The target was a thioredoxin family protein from Polyangium.

Target sequence: MPSGSGRRGGGGLSTGGQPRLLEFTSGSCAACARMAPIVNQVERRCLAEADGSLVHVNIDEPEGEALAEHYEVRALPTFVGIDAQGAEVLRMVGVQTREKLASALGEVRGRACPPI

Starting minibinder sequence: ENSISLFIRGKDGRRYYVQLDEEDLKLLEGFSDEEIAELLKDAVESFAKTVESEEEFERKVREEVEKIRKRKKR

Folding the sequences together gives this model.
Amino acid sequence: MPSGSGRRGGGGLSTGGQPRLLEFTSGSCAACARMAPIVNQVERRCLAEADGSLVHVNIDEPEGEALAEHYEVRALPTFVGIDAQGAEVLRMVGVQTREKLASALGEVRGRACPPI
Amino acid sequence: ENSISLFIRGKDGRRYYVQLDEEDLKLLEGFSDEEIAELLKDAVESFAKTVESEEEFERKVREEVEKIRKRKKR
């Protein structure tokens, strides 16, 4: 089991139980602001129904910081894909294209995203 | 346009940030942003034990970036 699994419930953030793509951001992160519209576009097109596959992790919150510590996130924005056990299966750092983000989200959720 | 923010929480409880802009990242041409973050991760975590200002964190990060650049030229 990943060291963070069941150890820290995340106070409203869940890292176990299903595959997820975690987006780590901060209000102090200029690159995150540039990434935000891209994330919103992919989220709207790929997750027409909320299914929990994309989780916004704000490290300005205690739970978000704890997750960043767990996955050893030190750069923002960072995307971490995890399996149902919370183990990291992919990582993308920095501003991503719509295509890469959609591809990663589809890979993590096991279902390709619709064309954007 | 390409940029990332590196961050740590120092031993004083404050969080420190450094933005690596396009010029900084070009010094590491041939590495992706993901590779750069991974190469810097251990160093940045060690800096958390000593840095007391954002200026000091930025200086240490930029020194580490230069070390990585020189090692790539092998």

All structures and binding effects described here were inferred by computation, and none was measured.

## Step 1: Arg15 to Glu

Flagging Arg15 to Glu: predicted to be looser than the parent, here the starting design. From the binder's second strand, Arg15 had formed salt bridges with target Asp60 and Glu65, and had lain against target Ile59 while hydrogen bonding to its backbone. The variant could not be placed reliably, plausibly because a negative charge now faced an acidic patch. Arg15 stayed.

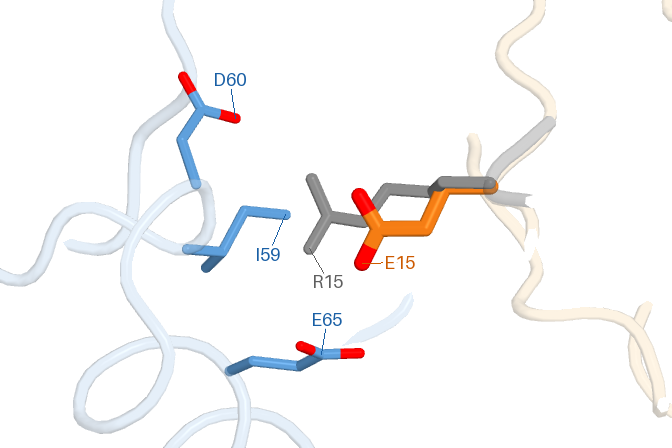
Binder Arg15 to Glu, with the old side chain in gray, the new one in orange, and target Ile59, Asp60 and Glu65 in blue. Dashes in these pictures mark polar contacts in a single prediction; the discussion ignores those that don't recur across predictions.

## Step 2: Leu6 to Tyr

According to the prediction, the Leu6 to Tyr variant bound the target worse than the parent. Leu6, on the binder's first strand, had rested against target Ala75. No dependable pose emerged for tyrosine, whose larger, hydroxyl-bearing ring may not have fitted so close to the target's loop. Leucine was kept.

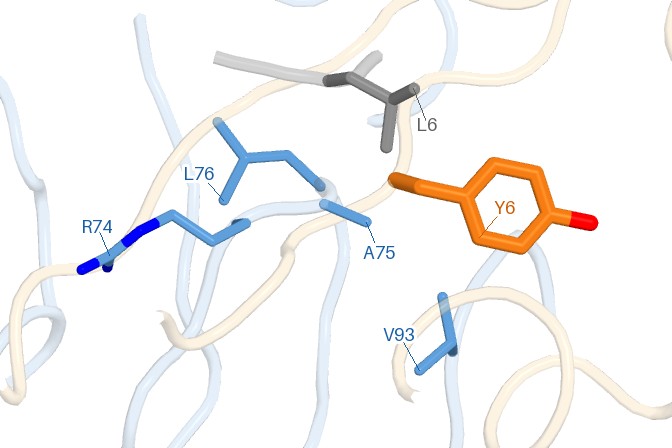
Binder Leu6 to Tyr, overlaid on the parent's pose, near target Arg74, Ala75, Leu76 and Val93.

## Step 3: Phe7 to Asp

With Phe7 to Asp in place, the binder was predicted to underperform the parent. This first-strand phenylalanine had nestled among target Ile59, Val73, Arg74, Ala75 and Leu76, its backbone hydrogen bonded to that of Arg74. The variant's placement was uncertain, but a small, charged side chain seemed a poor filling for this largely nonpolar site. It was discarded.

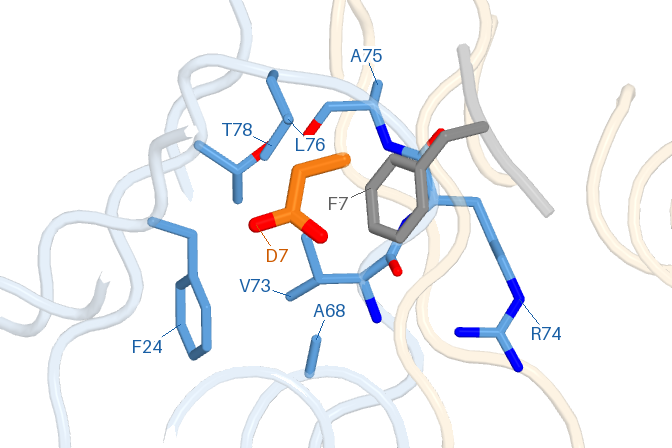
Binder Phe7 to Asp, overlaid on the parent's pose, near target Val73, Arg74, Ala75 and Leu76.

## Step 4: Asp33 to Glu

When Asp33 to Glu was introduced into the parent, predicted binding was essentially unchanged. Both side chains touched target Val93 from the binder's second helix. Lengthening the acid by one methylene apparently offered little more to that nonpolar neighbor, and Asp33 remained.

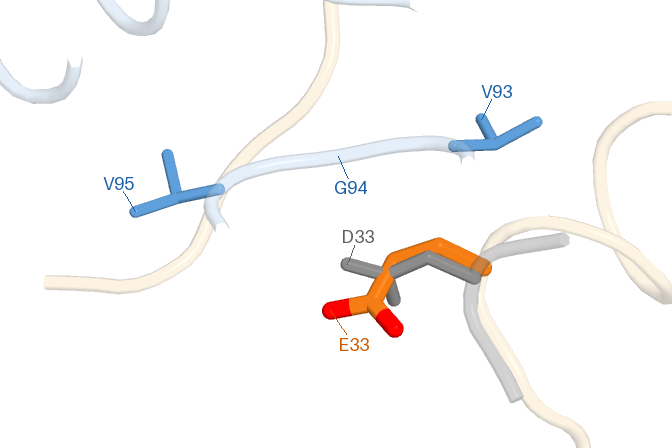
Binder Asp33 to Glu beside target Val93, Gly94 and Val95.

## Step 5: Ser5 to Ala

The model suggested that Ser5 to Ala left affinity higher than before. Both versions of this first-strand residue sat against target Cys29 and hydrogen bonded, backbone to backbone, with target Leu76. The contacts therefore did not explain the gain, though removing a hydroxyl may have made the position easier to bury. Ala5 was carried forward.

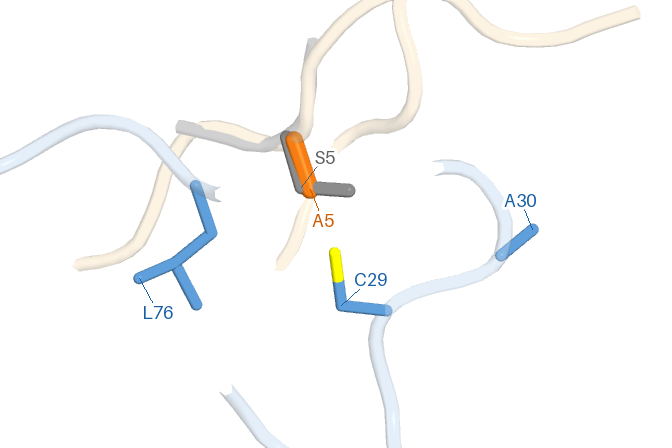
Binder Ser5 to Ala beside target Cys29, Ala30 and Leu76.

## Step 6: Glu34 to Ala

When Glu34 to Ala was modeled, the stability of the complex was about the same. Glu34, on the binder's second helix, had leaned on target Arg91 and Val93, whereas alanine reached only Val93. Glutamate's contact with the arginine thus appeared to be worth little. The replacement was not adopted.

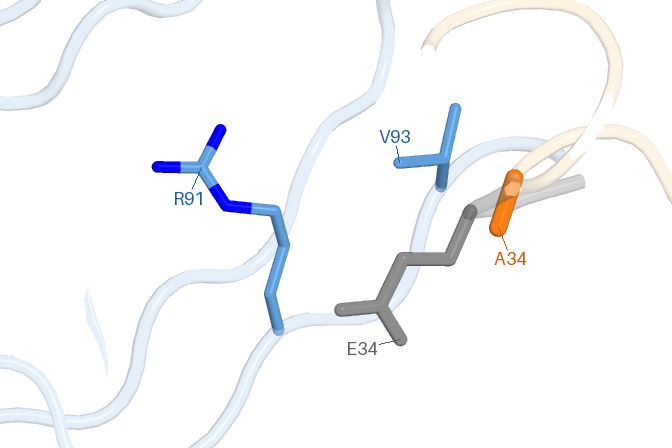
Binder Glu34 to Ala beside target Arg91 and Val93.

## Step 7: Phe7 to Asp

Flagging Phe7 to Asp, now on the Ala5 background: predicted to be far looser than the parent. The ring that had joined target Ile59 to the stretch from Val73 to Leu76 was gone, and again no trustworthy pose resulted. Binder Ala5 evidently could not compensate for the lost nonpolar surface, so Phe7 stayed.

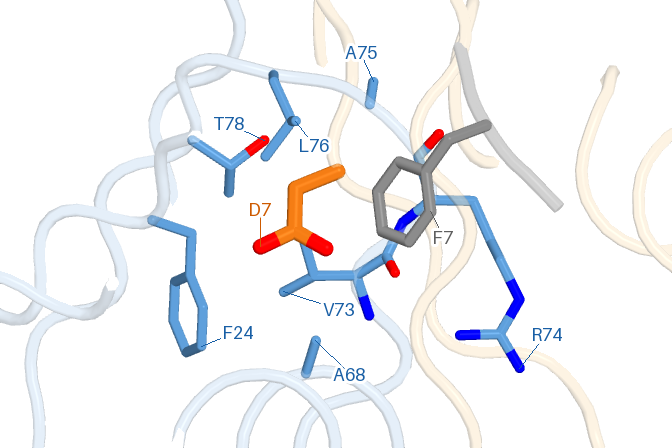
Binder Phe7 to Asp, overlaid on the parent's pose, near target Phe24, Ala68, Val73 and Leu76.

## Step 8: Asp33 to Pro

According to the prediction, the Asp33 to Pro variant bound far better than the parent. Proline kept the contact with target Val93. Next to it, binder Glu34 left target Arg91, met target Met92 and gained a hydrogen bond to the Val93 backbone. A nonpolar ring probably suited the valine better than either acid had, and its rigidity may have helped position this part of the second helix. This variant became the parent.

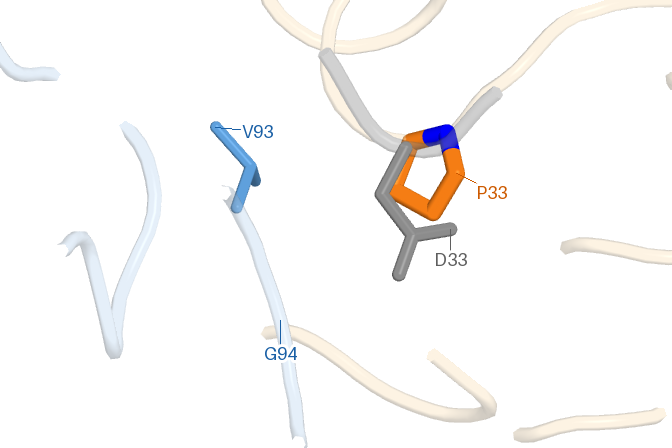
Binder Asp33 to Pro beside target Val93 and Gly94.

## Step 9: Ser3 to Asp

With Ser3 to Asp in place, the binder was expected to underperform the parent. Ser3, in the binder's opening loop, had hydrogen bonded to target Arg34. Aspartate formed a salt bridge there and touched target Ala31, but binder Gln19 lost its hydrogen bond to the backbone of target Ala30. The new charge pair may not have repaid that disturbance. Serine was retained.

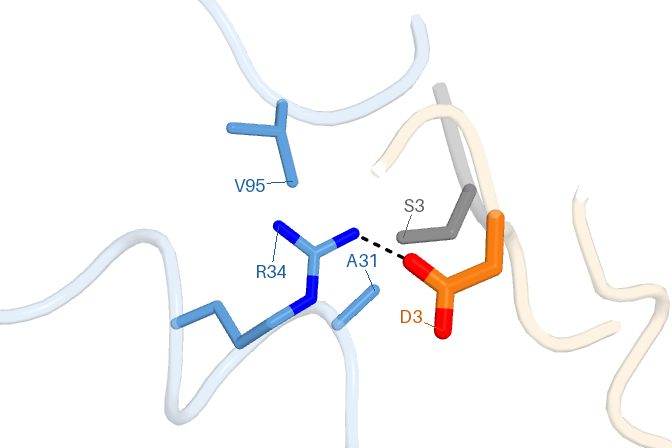
Binder Ser3 to Asp beside target Ala31, Arg34 and Val95.

## Step 10: Glu45 to Phe

When Glu45 to Phe was introduced, computed binding was greatly weakened. Glu45, on the binder's second helix, had formed a salt bridge with target Arg74, which phenylalanine only grazed. The likely cost was giving up a charge pair for a ring with almost nothing to lie against. The parent stood.

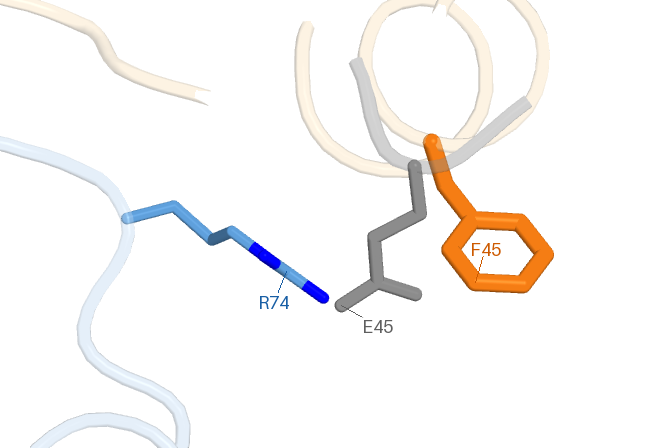
Binder Glu45 to Phe beside target Arg74.

## Step 11: Tyr17 to Phe

The model suggested that Tyr17 to Phe left affinity about where it was. On the binder's second strand, Tyr17 had hydrogen bonded to target Ser26 and Asp60 and lain against Ser26 and Ser28. Phenylalanine lost the hydrogen bonds, stayed against both serines and added target Ile59, perhaps an even trade. Tyrosine was kept.

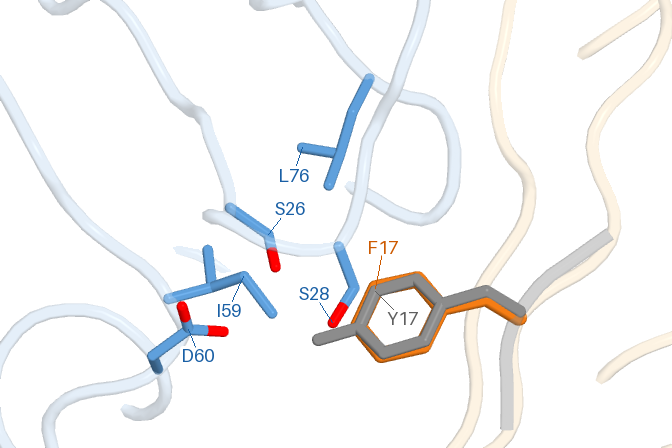
Binder Tyr17 to Phe beside target Ser26, Ser28, Ile59 and Asp60.

## Step 12: Arg15 to His, Glu34 to Leu, Glu45 to Asp

When Arg15 to His, Glu34 to Leu and Glu45 to Asp were modeled together, the complex was stabilized. His15 gave up arginine's salt bridges and its bond to the target backbone, but contacted target Ile59 and Glu65 and hydrogen bonded to the latter. Leu34 laid a nonpolar side chain against target Arg91 and Val93, replacing glutamate's Met92 contact and backbone hydrogen bond. Asp45 preserved the salt bridge with target Arg74.

Elsewhere, binder Tyr17 settled against target Ile59, and binder Lys41 against target Glu72. This step alone could not assign the gain to any one replacement. All three were carried forward.

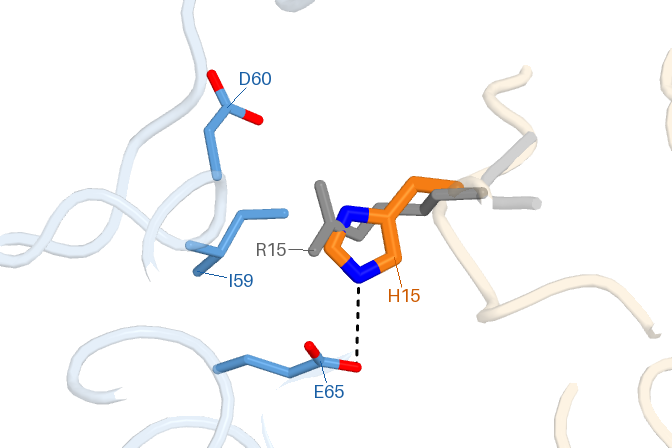
Binder Arg15 to His beside target Ile59, Asp60 and Glu65.

## Step 13: Leu34 to Glu

Flagging Leu34 to Glu: predicted to be much looser than the parent. Leucine had covered target Arg91 and Val93, while the restored glutamate found no lasting partner. Binder Phe7 also slipped from target Val73 and Leu76, and binder His15 from target Ile59. New salt bridges, from binder Arg9 and Glu38 to target Glu69 and Arg74 respectively, did not compensate. The reversal indicated that Leu34 mattered in this parent, probably as a nonpolar anchor for the helix, and it stayed.

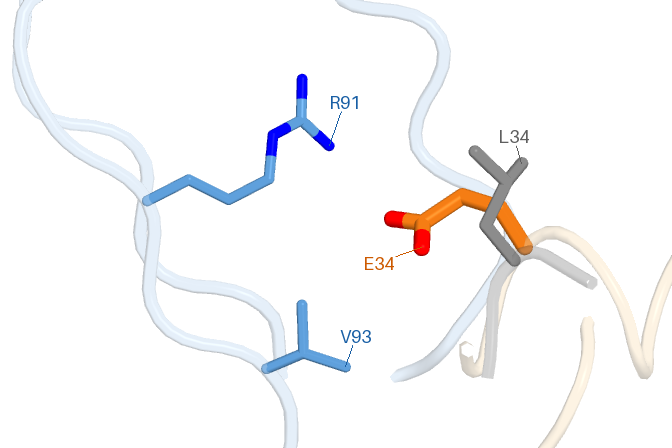
Binder Leu34 to Glu, with the parent overlaid on the new pose, near target Arg91 and Val93.

## Step 14: Glu1 to Phe, Ile4 to Met, Arg9 to His

According to the prediction, the variant combining Glu1 to Phe, Ile4 to Met and Arg9 to His bound far worse than the parent. Phe1 merely brushed target Arg34, where glutamate had made a salt bridge, and His9 lost arginine's bridge to target Glu65. Met4 pressed on target Val93, which isoleucine had only skimmed. Binder His15 and Tyr17 also drew away from target Ile59. The lost charge pairs were plausible causes, but the three effects could not be separated here. None of the replacements was kept.

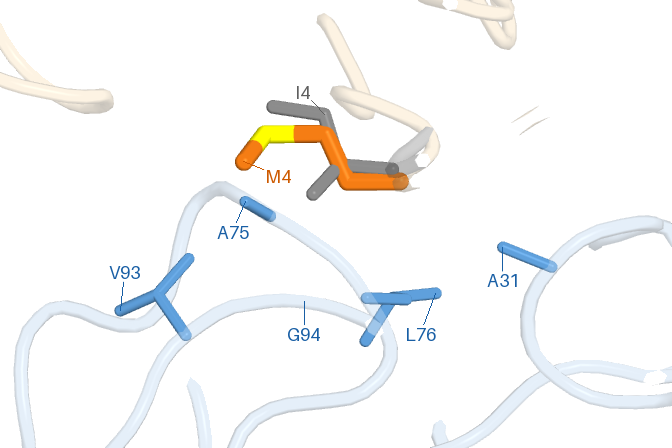
Binder Ile4 to Met beside target Ala31, Ala75, Leu76 and Val93.

## Step 15: Tyr17 to Phe

With Tyr17 to Phe in place, the binder was predicted to fall far short of the parent. The hydrogen bonds to target Ser26 and Asp60 disappeared, while the ring kept Ser26, Ser28 and Ile59 and added Leu76. The same replacement had been neutral in step 11. Now, however, tyrosine already reached target Ile59, and binder Arg15 was no longer there to engage Asp60, so the hydroxyl may have become harder to spare. Tyr17 remained.

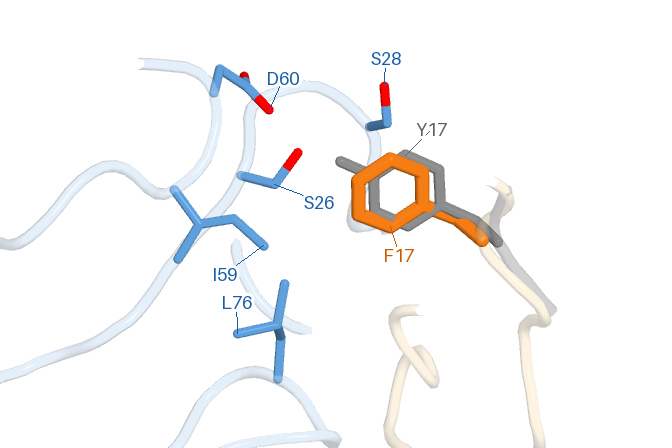
Binder Tyr17 to Phe beside target Ser26, Ile59, Asp60 and Leu76.

## Step 16: Ser3 to Met

When Ser3 to Met was introduced, predicted binding was sharply weakened. Methionine exchanged serine's hydrogen bond to target Arg34 for packing against Ala30, Ala31 and Arg34 and a backbone hydrogen bond with target Val95. Meanwhile, binder Phe7 lost its packing against target Val73, Arg74 and Leu76. The loop seemed to have gained its contacts at the expense of a more valuable site, and the variant was dropped.

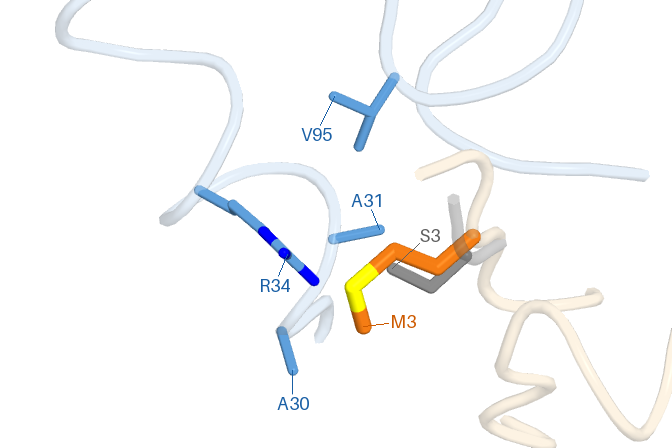
Binder Ser3 to Met beside target Ala30, Ala31, Arg34 and Val95.

## Step 17: Asn2 to Val, Ser3 to Trp, Ala5 to Leu

The model suggested that Asn2 to Val, Ser3 to Trp and Ala5 to Leu together left affinity far lower than before. Binder position 2 had no stable contact either way. Trp3 touched target Ala30 but lost the hydrogen bond to Arg34, and Leu5 added packing against target Leu76 to alanine's contacts. Binder Tyr17 came away from target Ser26 and Ile59. Added bulk may have shifted the strands, though no single replacement could be blamed. The parent was retained.

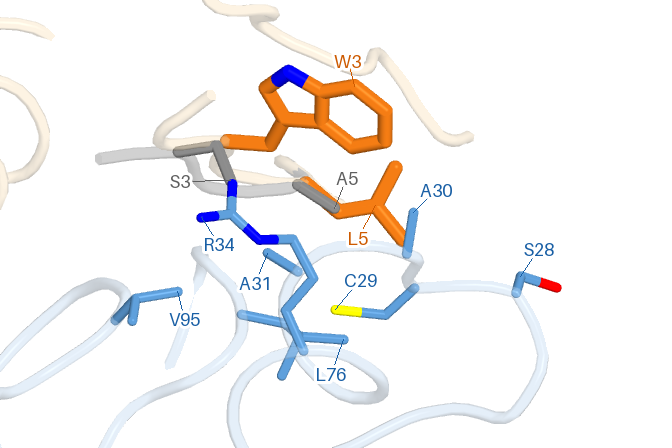
Binder Ala5 to Leu and Ser3 to Trp near target Cys29, Ala30, Arg34 and Leu76.

## Step 18: Ile4 to Met

When Ile4 to Met was modeled alone, the complex was strongly destabilized. On the binder's first strand, Ile4 had lightly touched target Ala31, Ala75, Leu76, Val93 and Gly94. Methionine settled onto Val93, while binder Leu34 moved from target Arg91 and Val93 to Arg74, and binder His15 lost target Ile59. Methionine may have displaced leucine from the valine, which could also have contributed in step 14. Ile4 stayed.

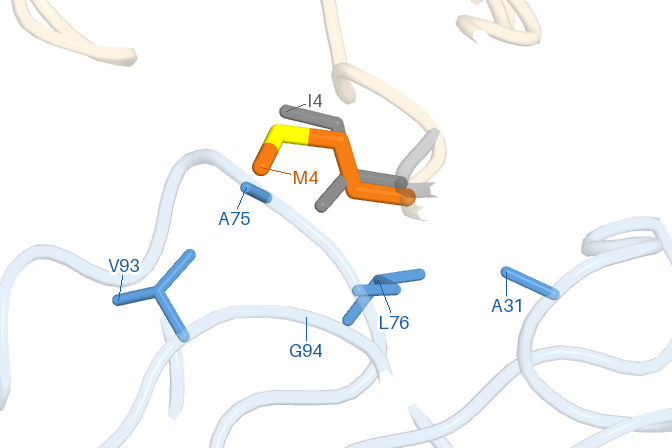
Binder Ile4 to Met beside target Ala75, Leu76, Val93 and Gly94.

## The resulting design

The best design was the parent established in step 12, predicted to bind far better than the start and with a confidently modeled interface. It carried Ser5 to Ala, Arg15 to His, Asp33 to Pro, Glu34 to Leu and Glu45 to Asp.

Final sequence: ENSIALFIRGKDGRHYYVQLDEEDLKLLEGFSPLEIAELLKDAVDSFAKTVESEEEFERKVREEVEKIRKRKKR

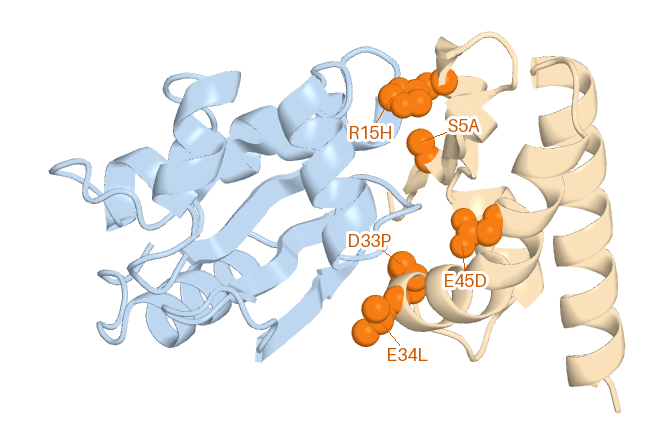
The whole final complex, with the target in pale blue, the binder in pale orange, and side chains that differ from the start as orange spheres.

## What the predictions favored

The predictions favored a first strand joined to the target's backbone through binder positions 5 and 7. They preferred alanine at 5 against target Cys29, leucine at 6 against Ala75, and a large nonpolar ring at 7 among Ile59, Val73, Arg74 and Leu76. On the second helix, they favored nonpolar Pro33 and Leu34 over acids beside target Val93.

Around this core, they favored polar partners: a small serine at binder position 3 for target Arg34, an acid at 45 for target Arg74, and a hydrogen bond donor at 15 for target Glu65. Tyrosine's hydroxyl at 17, directed at target Ser26 and Asp60, mattered in the final background. Binder Glu1, Arg9 and Lys41 supplied further salt bridges, though none was tested alone.

The changes to avoid, on these predictions, were acids at binder positions 3, 7 and 15, tyrosine at 6, phenylalanine at 45, and methionine at 3 or 4. Extra contacts near the binder's N-terminus did not pay when Phe7, Tyr17 or Leu34 lost its footing on the target.